Scientist: The target is a PqqD family protein from Paenibacillus: MITEQTAYRCKPDAETMELDGEWAVLNPETCTITKLNELGGLIWTRLRRDEPMTAIVRAIQDEYEVPVEVAAADIARFVESLVAVGLLETSGARG

The starting antibody Fv, with heavy (HC) and light (LC) chains each numbered sequentially, is: VH: EVQLVQSGAEVKKPGESLRISCKGSGYDETENVIEWVRQMPGKGLEWMGDIDLEDSELTYSPSFQGHVTISADKSISTAYLQWSSLKASDTAMYYCARSVEELKGGPFYWGQGTLVTVSS VL: DIVMTQTPLSLPVTPGEPASISCKSSQSLLDSNNGFNQLTWYLQKPGQSPQLLIYWVDLRMSGVPDRFSGSGSGTDFTLKISRVEAEDVGVYYCQNGYVNPVTFGQGTKLEIK

Folding the sequences together gives this model.
């Protein structure tokens, strides 16, 4: 059993559309659309299910057969981009 | 494959200057942050500072700022650690280590170490 | 500076038995920008450079056996070895990778008794 402390939260009113492995995510607050490729969609959908980030890293590692440090760097880069466009909020944002 | 090759062991006297080097291979300039770590004989690890080889951005540990100089030559992927006047208390093993720029959690790759012995 | 406190400092273990190392930080290591606890574990085997074992609390590096596991969050972290083998001998360090200066725990020397 995985007990987790969620350190981040997807914007609850973001609207997601998926077609053929591509995603478009609407931020209704800024009226912007973020297009995600297959990897971004995998990360986003798992984040929306409140999966722990380390489990998501493992999922990428398994799916794409890359070293763990490559998967971790890709996730860190992607997560920071989601925060920048307001699609992801972190609970540690108090400081 | 990422490798860090450090310069050889040094035996010096107090008051002498010294520069030791750390050359990286596996050229990905966006991932070339080189950290320096001291390990005094029989003691633990102490972070000294780091340098980004791409833009020469430096950070020093407050414990080491003003006591050592960290520098780099980007053209040969090499970082340096330098003393202007060595003290016996500088006797230690010195490691360089490489971080991935977008990961904050510390270095993934370590050099083999350079033993510096300072004695009269 | 974030102080990293490891316990125990010396850990004699019978081969095949479990081992557990505690690491406590004086401040939270949770990075608000990405939600990761920036806690890393290293092993320094006798006569060798340190090697990274576990990143982000519980993410094992390539080639690290699955008998090694990490857990914890915020300020309290644990490294466990389910069954200690002779090759696990060395000094284990936890590390604050969140805020400068980077700081390490004192080290835990694991020995076979």
């Amino acid at each position: 059993m995985i007990t987790e402390q969620t350190a981040y939260r997807c914007k609850p009113d973001a609207e997601t559309m998926e077609l053929d492995g591509e995603w478009a995510v609407l931020n209704p607050e800024t009226c912007t659309i973020t297009k995600l490729n297959e990897l971004g969609g995998l990360i986003w959908t798992r984040l929306r299910r409140d999966e722990p980030m380390t489990a998501i890293v493992r999922a990428i590692q398994d799916e794409y057969e890359v070293p763990v440090e490559v998967a971790a760097a890709d996730i860190a880069r992607f997560v920071e981009s989601l925060v920048a466009v307001g699609l992801l909020e972190t609970s540690g944002a108090r400081g | 494959e990422v490798q860090l090759v450090q310069s050889g062991a040094e035996v010096k006297k107090p008051g002498e200057s010294l520069r030791i080097s750390c050359k990286g291979s596996g050229y990905d300039e966006t991932e070339n942050v080189i950290e320096w770590v001291r390990q005094m004989p029989g003691k633990g690890l102490e972070w000294m500072g780091d340098i980004d080889l791409e833009d020469s951005e430096l950070t020093y540990s407050p414990s080491f700022q003003g006591h050592v100089t960290i520098s780099a030559d980007k053209s040969i992927s090499t970082a340096y650690l330098q003393w202007s006047s060595l003290k016996a208390s500088d006797t230690a093993m010195y490691y360089c280590a490489r971080s991935v720029e977008e990961l904050k959690g510390g270095p993934f790759y370590w050099g083999q170490g350079t033993l510096v012995t300072v004695s009269s | 500076d974030i102080v990293m406190t490891q316990t125990p400092l010396s850990l004699p273990v019978t081969p095949g038995e479990p081992a557990s190392i505690s690491c406590k930080s004086s401040q939270s290591l949770l990075d608000s920008n990405n939600g990761f606890n920036q806690l890393t574990w290293y092993l320094q085997k006798p006569g060798q450079s340190p090697q990274l074992l576990i990143y982000w609390v519980d993410l094992r590096m390539s080639g690290v056996p699955d008998r090694f596991s990490g857990s914890g969050s915020g300020t309290d972290f644990t490294l466990k070895i389910s069954r200690v083998e002779a090759e696990d001998v060395g000094v284990y360090y936890c590390q604050n990778g969140y805020v400068n200066p980077v700081t390490f725990g004192q080290g835990t020397k694991l020995e076979i008794k």

Colleague: All structures and effects on binding here are a model's predictions, not measurements.

Scientist: Does binding get worse or better with LC L59S?

Colleague: Much worse, most likely. LC L59, in CDR-L2, rests against the target's V57 and V68, and with serine the model cannot place the antibody reliably. A small polar side chain probably leaves those greasy valines uncovered.

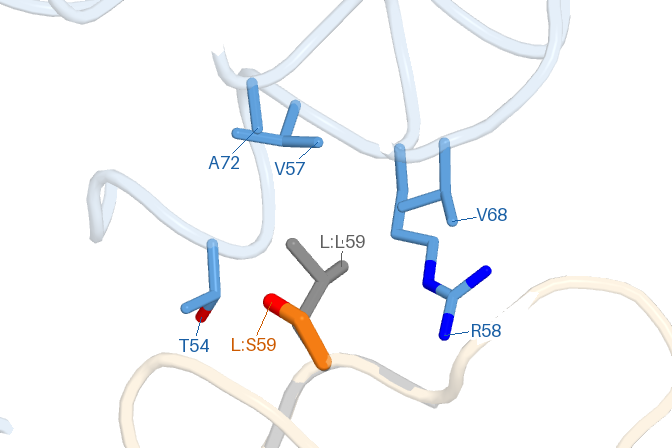
LC L59S overlaid on the earlier pose, with the old side chain gray, the new one orange, and target residues including V57 and V68 blue. Here and below, any dashes link polar atoms that lie close in one sampled model; the text follows the consensus of the predictions, so the two can differ.

Scientist: Is HC E31D harmful or helpful?

Colleague: Neither, apparently. Neither acid keeps hold of the target from this CDR-H1 position, which may be why shortening it matters little. The starting design stays.

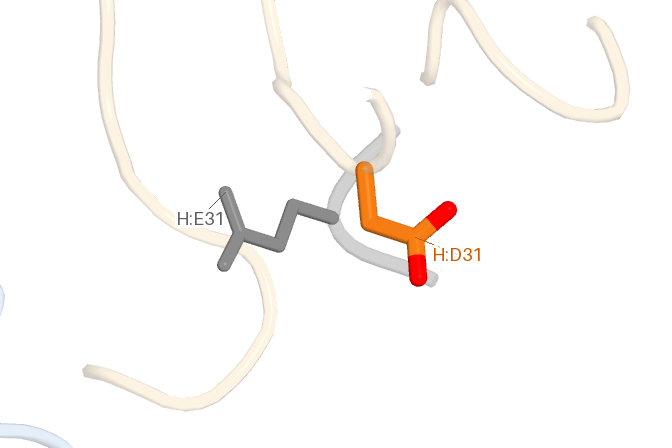
HC E31D, with no target residue near enough to draw.

Scientist: If LC L59D were made, would binding suffer?

Colleague: Yes, badly, by the prediction. No dependable pose emerges. Burying a charge where leucine meets the target's V57 and V68 would be costly, so this spot seems to need a hydrophobic residue.

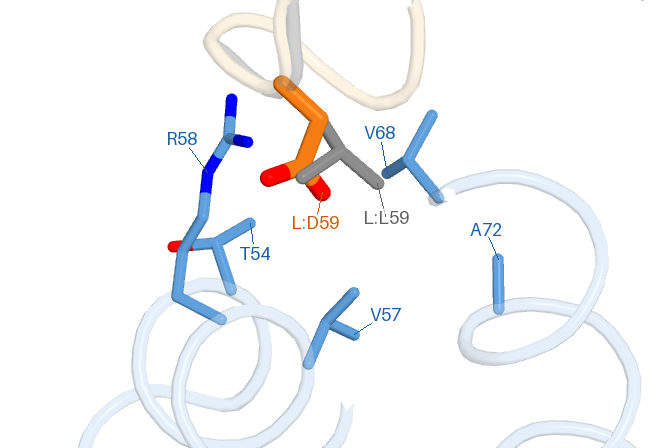
LC L59D overlaid on the earlier pose, near the target's V57 and V68.

Scientist: Up, down or flat: how do HC Y109D and LC N34L together affect binding?

Colleague: Down, the model suggests, and the pose becomes uncertain. HC Y109, in CDR-H3, hydrogen-bonds to the target's E69, which aspartate could repel. LC N34, in CDR-L1, only grazes the target's Y8, V79, E80 and T90. Either replacement could be responsible.

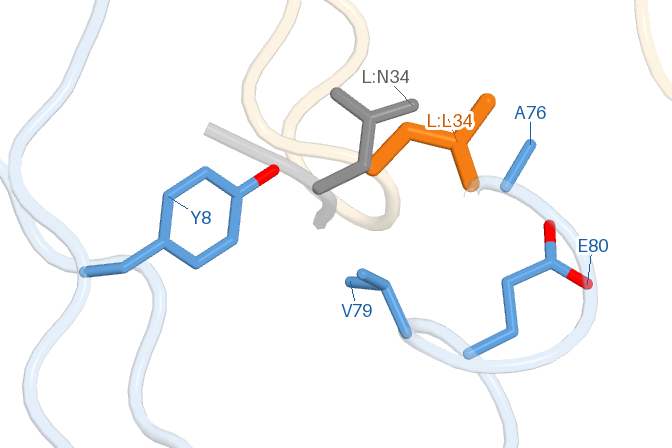
LC N34L near the target's Y8, V79 and E80.

Scientist: With HC E102Q and LC F36E, does the binder become less sticky?

Colleague: Yes, far less in the prediction, with no trustworthy pose. Glutamine cannot keep the salt bridge from HC E102 to the target's R77, and glutamate puts a charge where LC F36 covers the target's hydrophobic M53 and I75. Their effects cannot be separated.

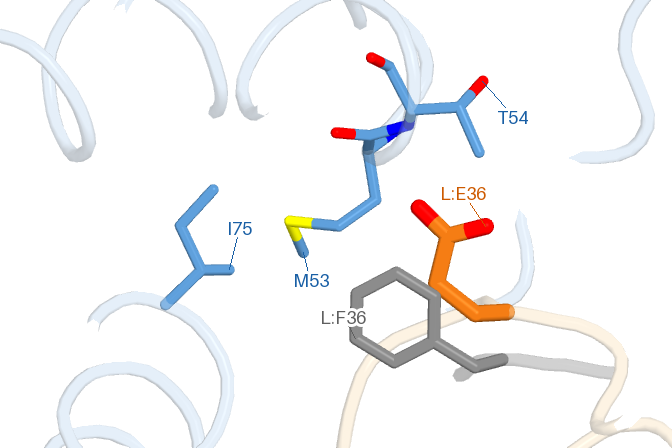
LC F36E overlaid on the earlier pose, beside the target's M53, T54 and I75.

Scientist: Evaluate LC N33Y: better binder, worse binder or equivalent?

Colleague: A better binder, as modelled, and now the best design so far. The asparagine brushes the target's E80, V83 and T90, while tyrosine only brushes the last two. LC L59 gains contact with the target's T54, but the contacts do not really explain the improvement.

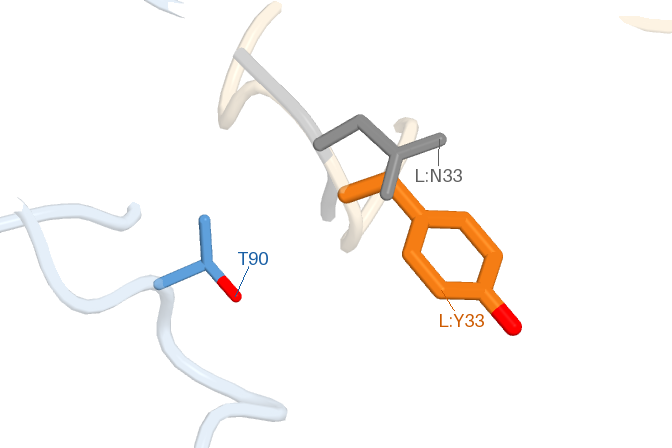
LC N33Y near the target's T90.

Scientist: Building on that, is binding worse or better with LC G35V?

Colleague: Most likely neither, so it is not kept. Glycine hardly meets the target, whereas valine nestles against the target's Y8 and V79. The pose shifts, and LC Y33 gains a hydrogen bond to the target's E80. But LC S32 loses its backbone bond to the target's T90, and HC F108 leaves the target's E69. Gains and losses seem to cancel.

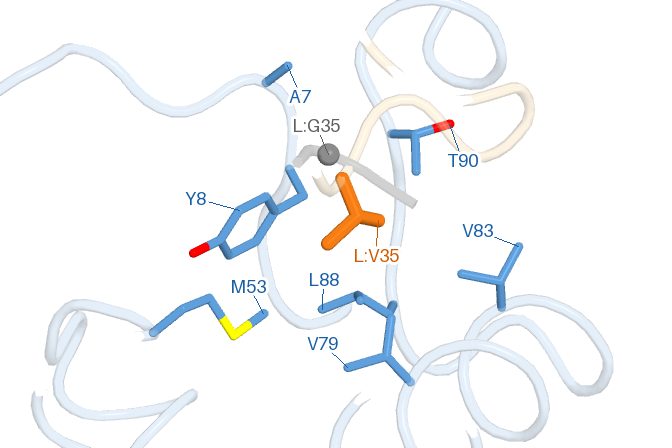
LC G35V among the target's Y8, V79, V83 and L88.

Scientist: Is LC G35S harmful or helpful?

Colleague: Harmful, apparently. Serine adds contact with the target's A7 and T90, but misses the Y8 and V79 patch that valine reaches. It may cost glycine's flexibility without a hydrophobic return.

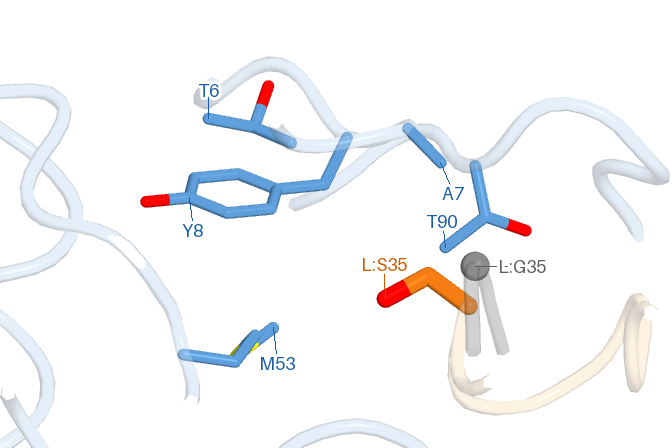
LC G35S near the target's A7, Y8 and T90.

Scientist: Would binding suffer with HC E102A, HC G106M and LC G35V together?

Colleague: No, it is predicted to improve, making this the best design so far. HC A102 gives up the salt bridge but lies against the target's A73 and R77. LC V35 again meets the target's Y8 and V79, while HC position 106 has no lasting contact before or after. The pose shifts, bringing a salt bridge between HC R98 and the target's E69. Since the valine alone is neutral, the HC replacements probably contribute, though their shares are unknown.

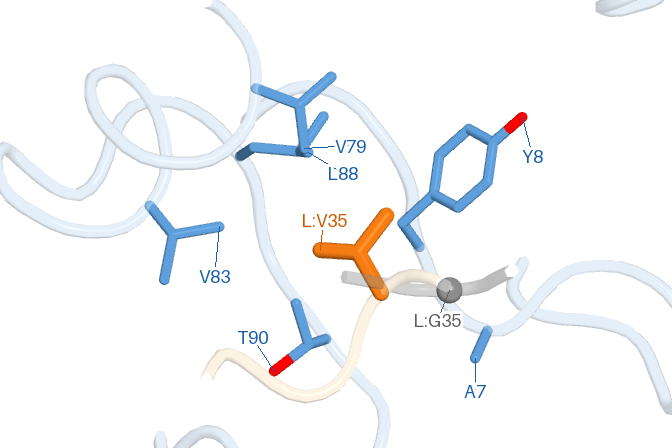
LC G35V in the combined candidate, beside the target's Y8, V79 and L88.

Scientist: Up, down or flat for HC E31D, LC F36E and LC Y55F?

Colleague: Down, in the model, with a different pose. HC E31 by now forms a salt bridge with the target's R77, and aspartate keeps it. In the framework, LC F55 retains tyrosine's contact with the target's V68 and adds A72. LC E36 hydrogen-bonds to the target's T54 and still touches M53, but loses phenylalanine's contact with V79. I suspect that lost hydrophobic cover, though it is not tested alone.

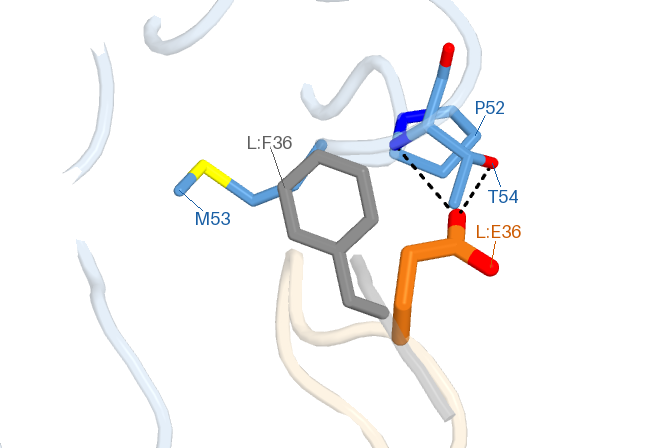
LC F36E with the earlier binder overlaid on the new pose, near the target's P52, M53 and T54.

Scientist: Does LC M61H make the binder less sticky?

Colleague: Yes, less sticky, by the prediction. Methionine in CDR-L2 leans on the target's V68, while histidine hydrogen-bonds to the target's E69 instead. The pose shifts, and the salt bridges from HC E31 and HC R98 disappear. The new bond seems a poor trade.

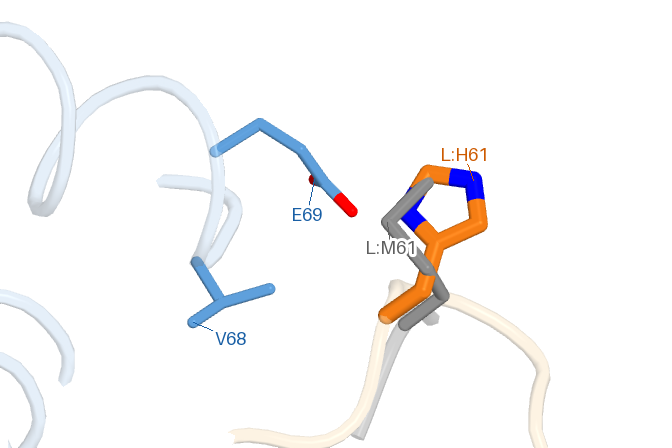
LC M61H with the earlier binder overlaid on the new pose, beside the target's V68 and E69.

Scientist: Evaluate HC P107L: better, worse or equivalent?

Colleague: Better, as computed, and it becomes the best design so far. Neither residue touches the target consistently, so the effect is presumably indirect, perhaps through the shape of CDR-H3. LC Y55 gains a hydrogen bond to the target's Q61, and LC W56 trades the target's M53 for V57.

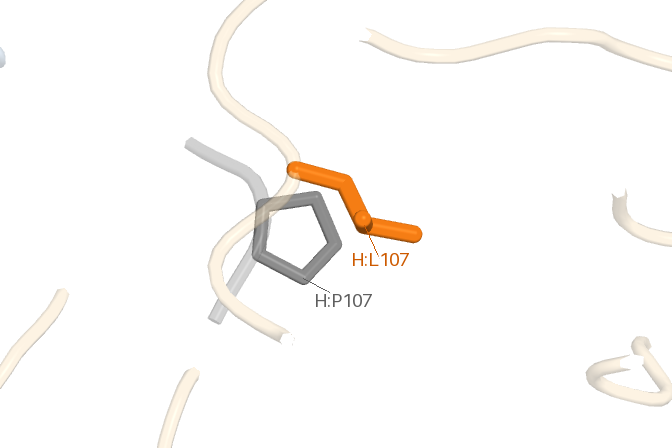
HC P107L, with no target residue near enough to draw.

Scientist: Does binding get worse or better with LC N34G and LC L59V?

Colleague: Better, most likely, so both join the best design so far. Glycine gives up asparagine's contact with the target's T90 and hydrogen bond to S91, only skimming A7 and T90. LC V59 sits against the target's M53 and T54, where leucine meets T54, V57 and R58. Valine keeps this position hydrophobic and glycine may relax CDR-L1, but neither can be credited alone.

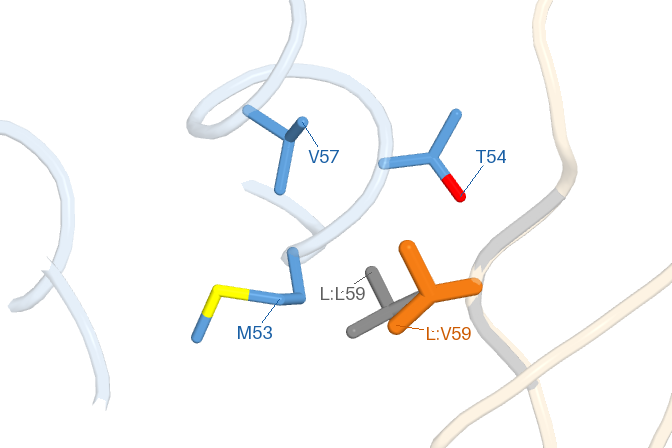
LC L59V with the earlier binder overlaid on the new pose, near the target's M53, T54 and V57.

Scientist: Are LC Y33M and LC F36M together harmful or helpful?

Colleague: Very harmful, apparently, and the model finds no convincing placement. LC Y33 lies against the target's E80, and LC F36 against the target's M53 and V79. Flexible methionine may be a poor substitute for a flat ring at either or both.

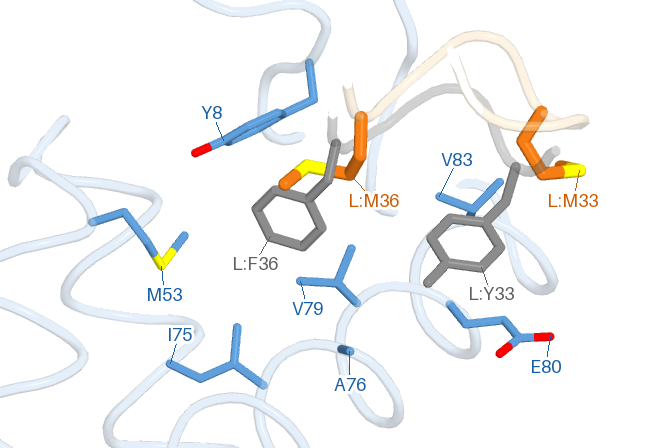
LC Y33M and LC F36M overlaid on the earlier pose, near the target's M53, V79 and E80.

Scientist: If HC Y109K and LC L30F were made, would binding suffer?

Colleague: Yes, severely, in the prediction, with no reliable pose. Lysine could pair with the target's E69, but lacks the tyrosine ring that rests there while hydrogen-bonding. LC L30 scarcely reaches the target's A7, and a bulkier residue might disturb CDR-L1. The cause remains open.

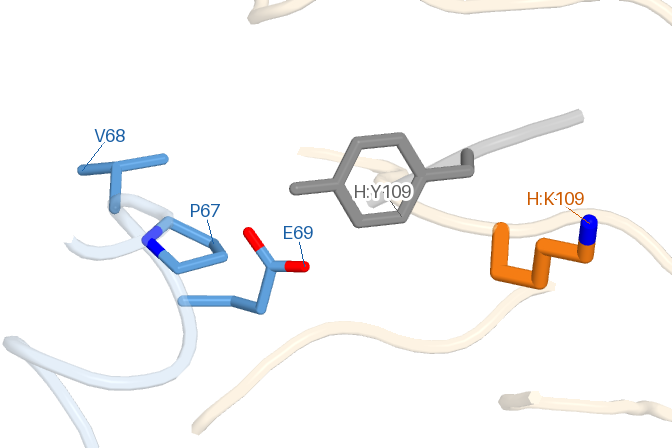
HC Y109K beside the target's P67, V68 and E69.

Scientist: Which design is best overall?

Colleague: The one carrying HC E102A, G106M and P107L with LC N33Y, N34G, G35V and L59V. It is predicted to bind far better than the start, with a confidently modelled interface: VH: EVQLVQSGAEVKKPGESLRISCKGSGYDETENVIEWVRQMPGKGLEWMGDIDLEDSELTYSPSFQGHVTISADKSISTAYLQWSSLKASDTAMYYCARSVEALKGMLFYWGQGTLVTVSS VL: DIVMTQTPLSLPVTPGEPASISCKSSQSLLDSYGVFNQLTWYLQKPGQSPQLLIYWVDVRMSGVPDRFSGSGSGTDFTLKISRVEAEDVGVYYCQNGYVNPVTFGQGTKLEIK

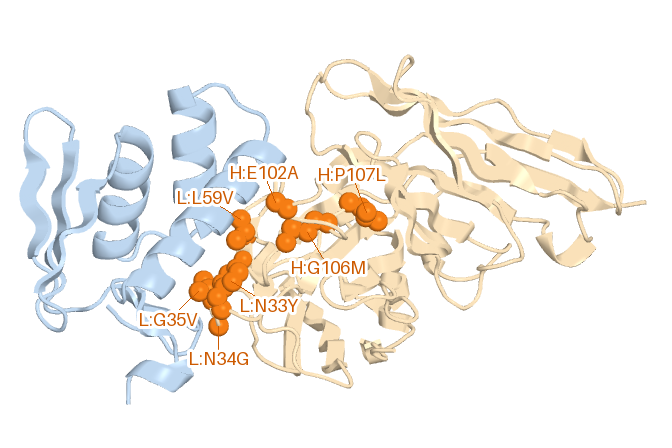
The final complex, with the target pale blue, the binder pale orange and the changed side chains as orange spheres.

Scientist: What does this target want from a binder?

Colleague: The predictions favor hydrophobic cover over its helices. LC V35 and F36 cover the target's Y8, M53, V79 and L88. LC W56 spans the target's M53, A72, I75 and A76, with LC V59 nearby. LC Y55, LC M61 and HC F108 gather around the target's V68, while HC A102 and L103 meet the target's A73.

They also favor partners for the target's charged residues: an acid at HC 31 for R77, tyrosine at HC 109 for E69, and tyrosine at LC 33 beside E80. LC D58 and R60 add backbone hydrogen bonds with the target's T54.

They argue against serine or aspartate at LC 59, serine at LC 35 and histidine at LC 61. Removing the rings at LC 33, LC 36 or HC 109 also looks risky, although that evidence comes only from combined replacements.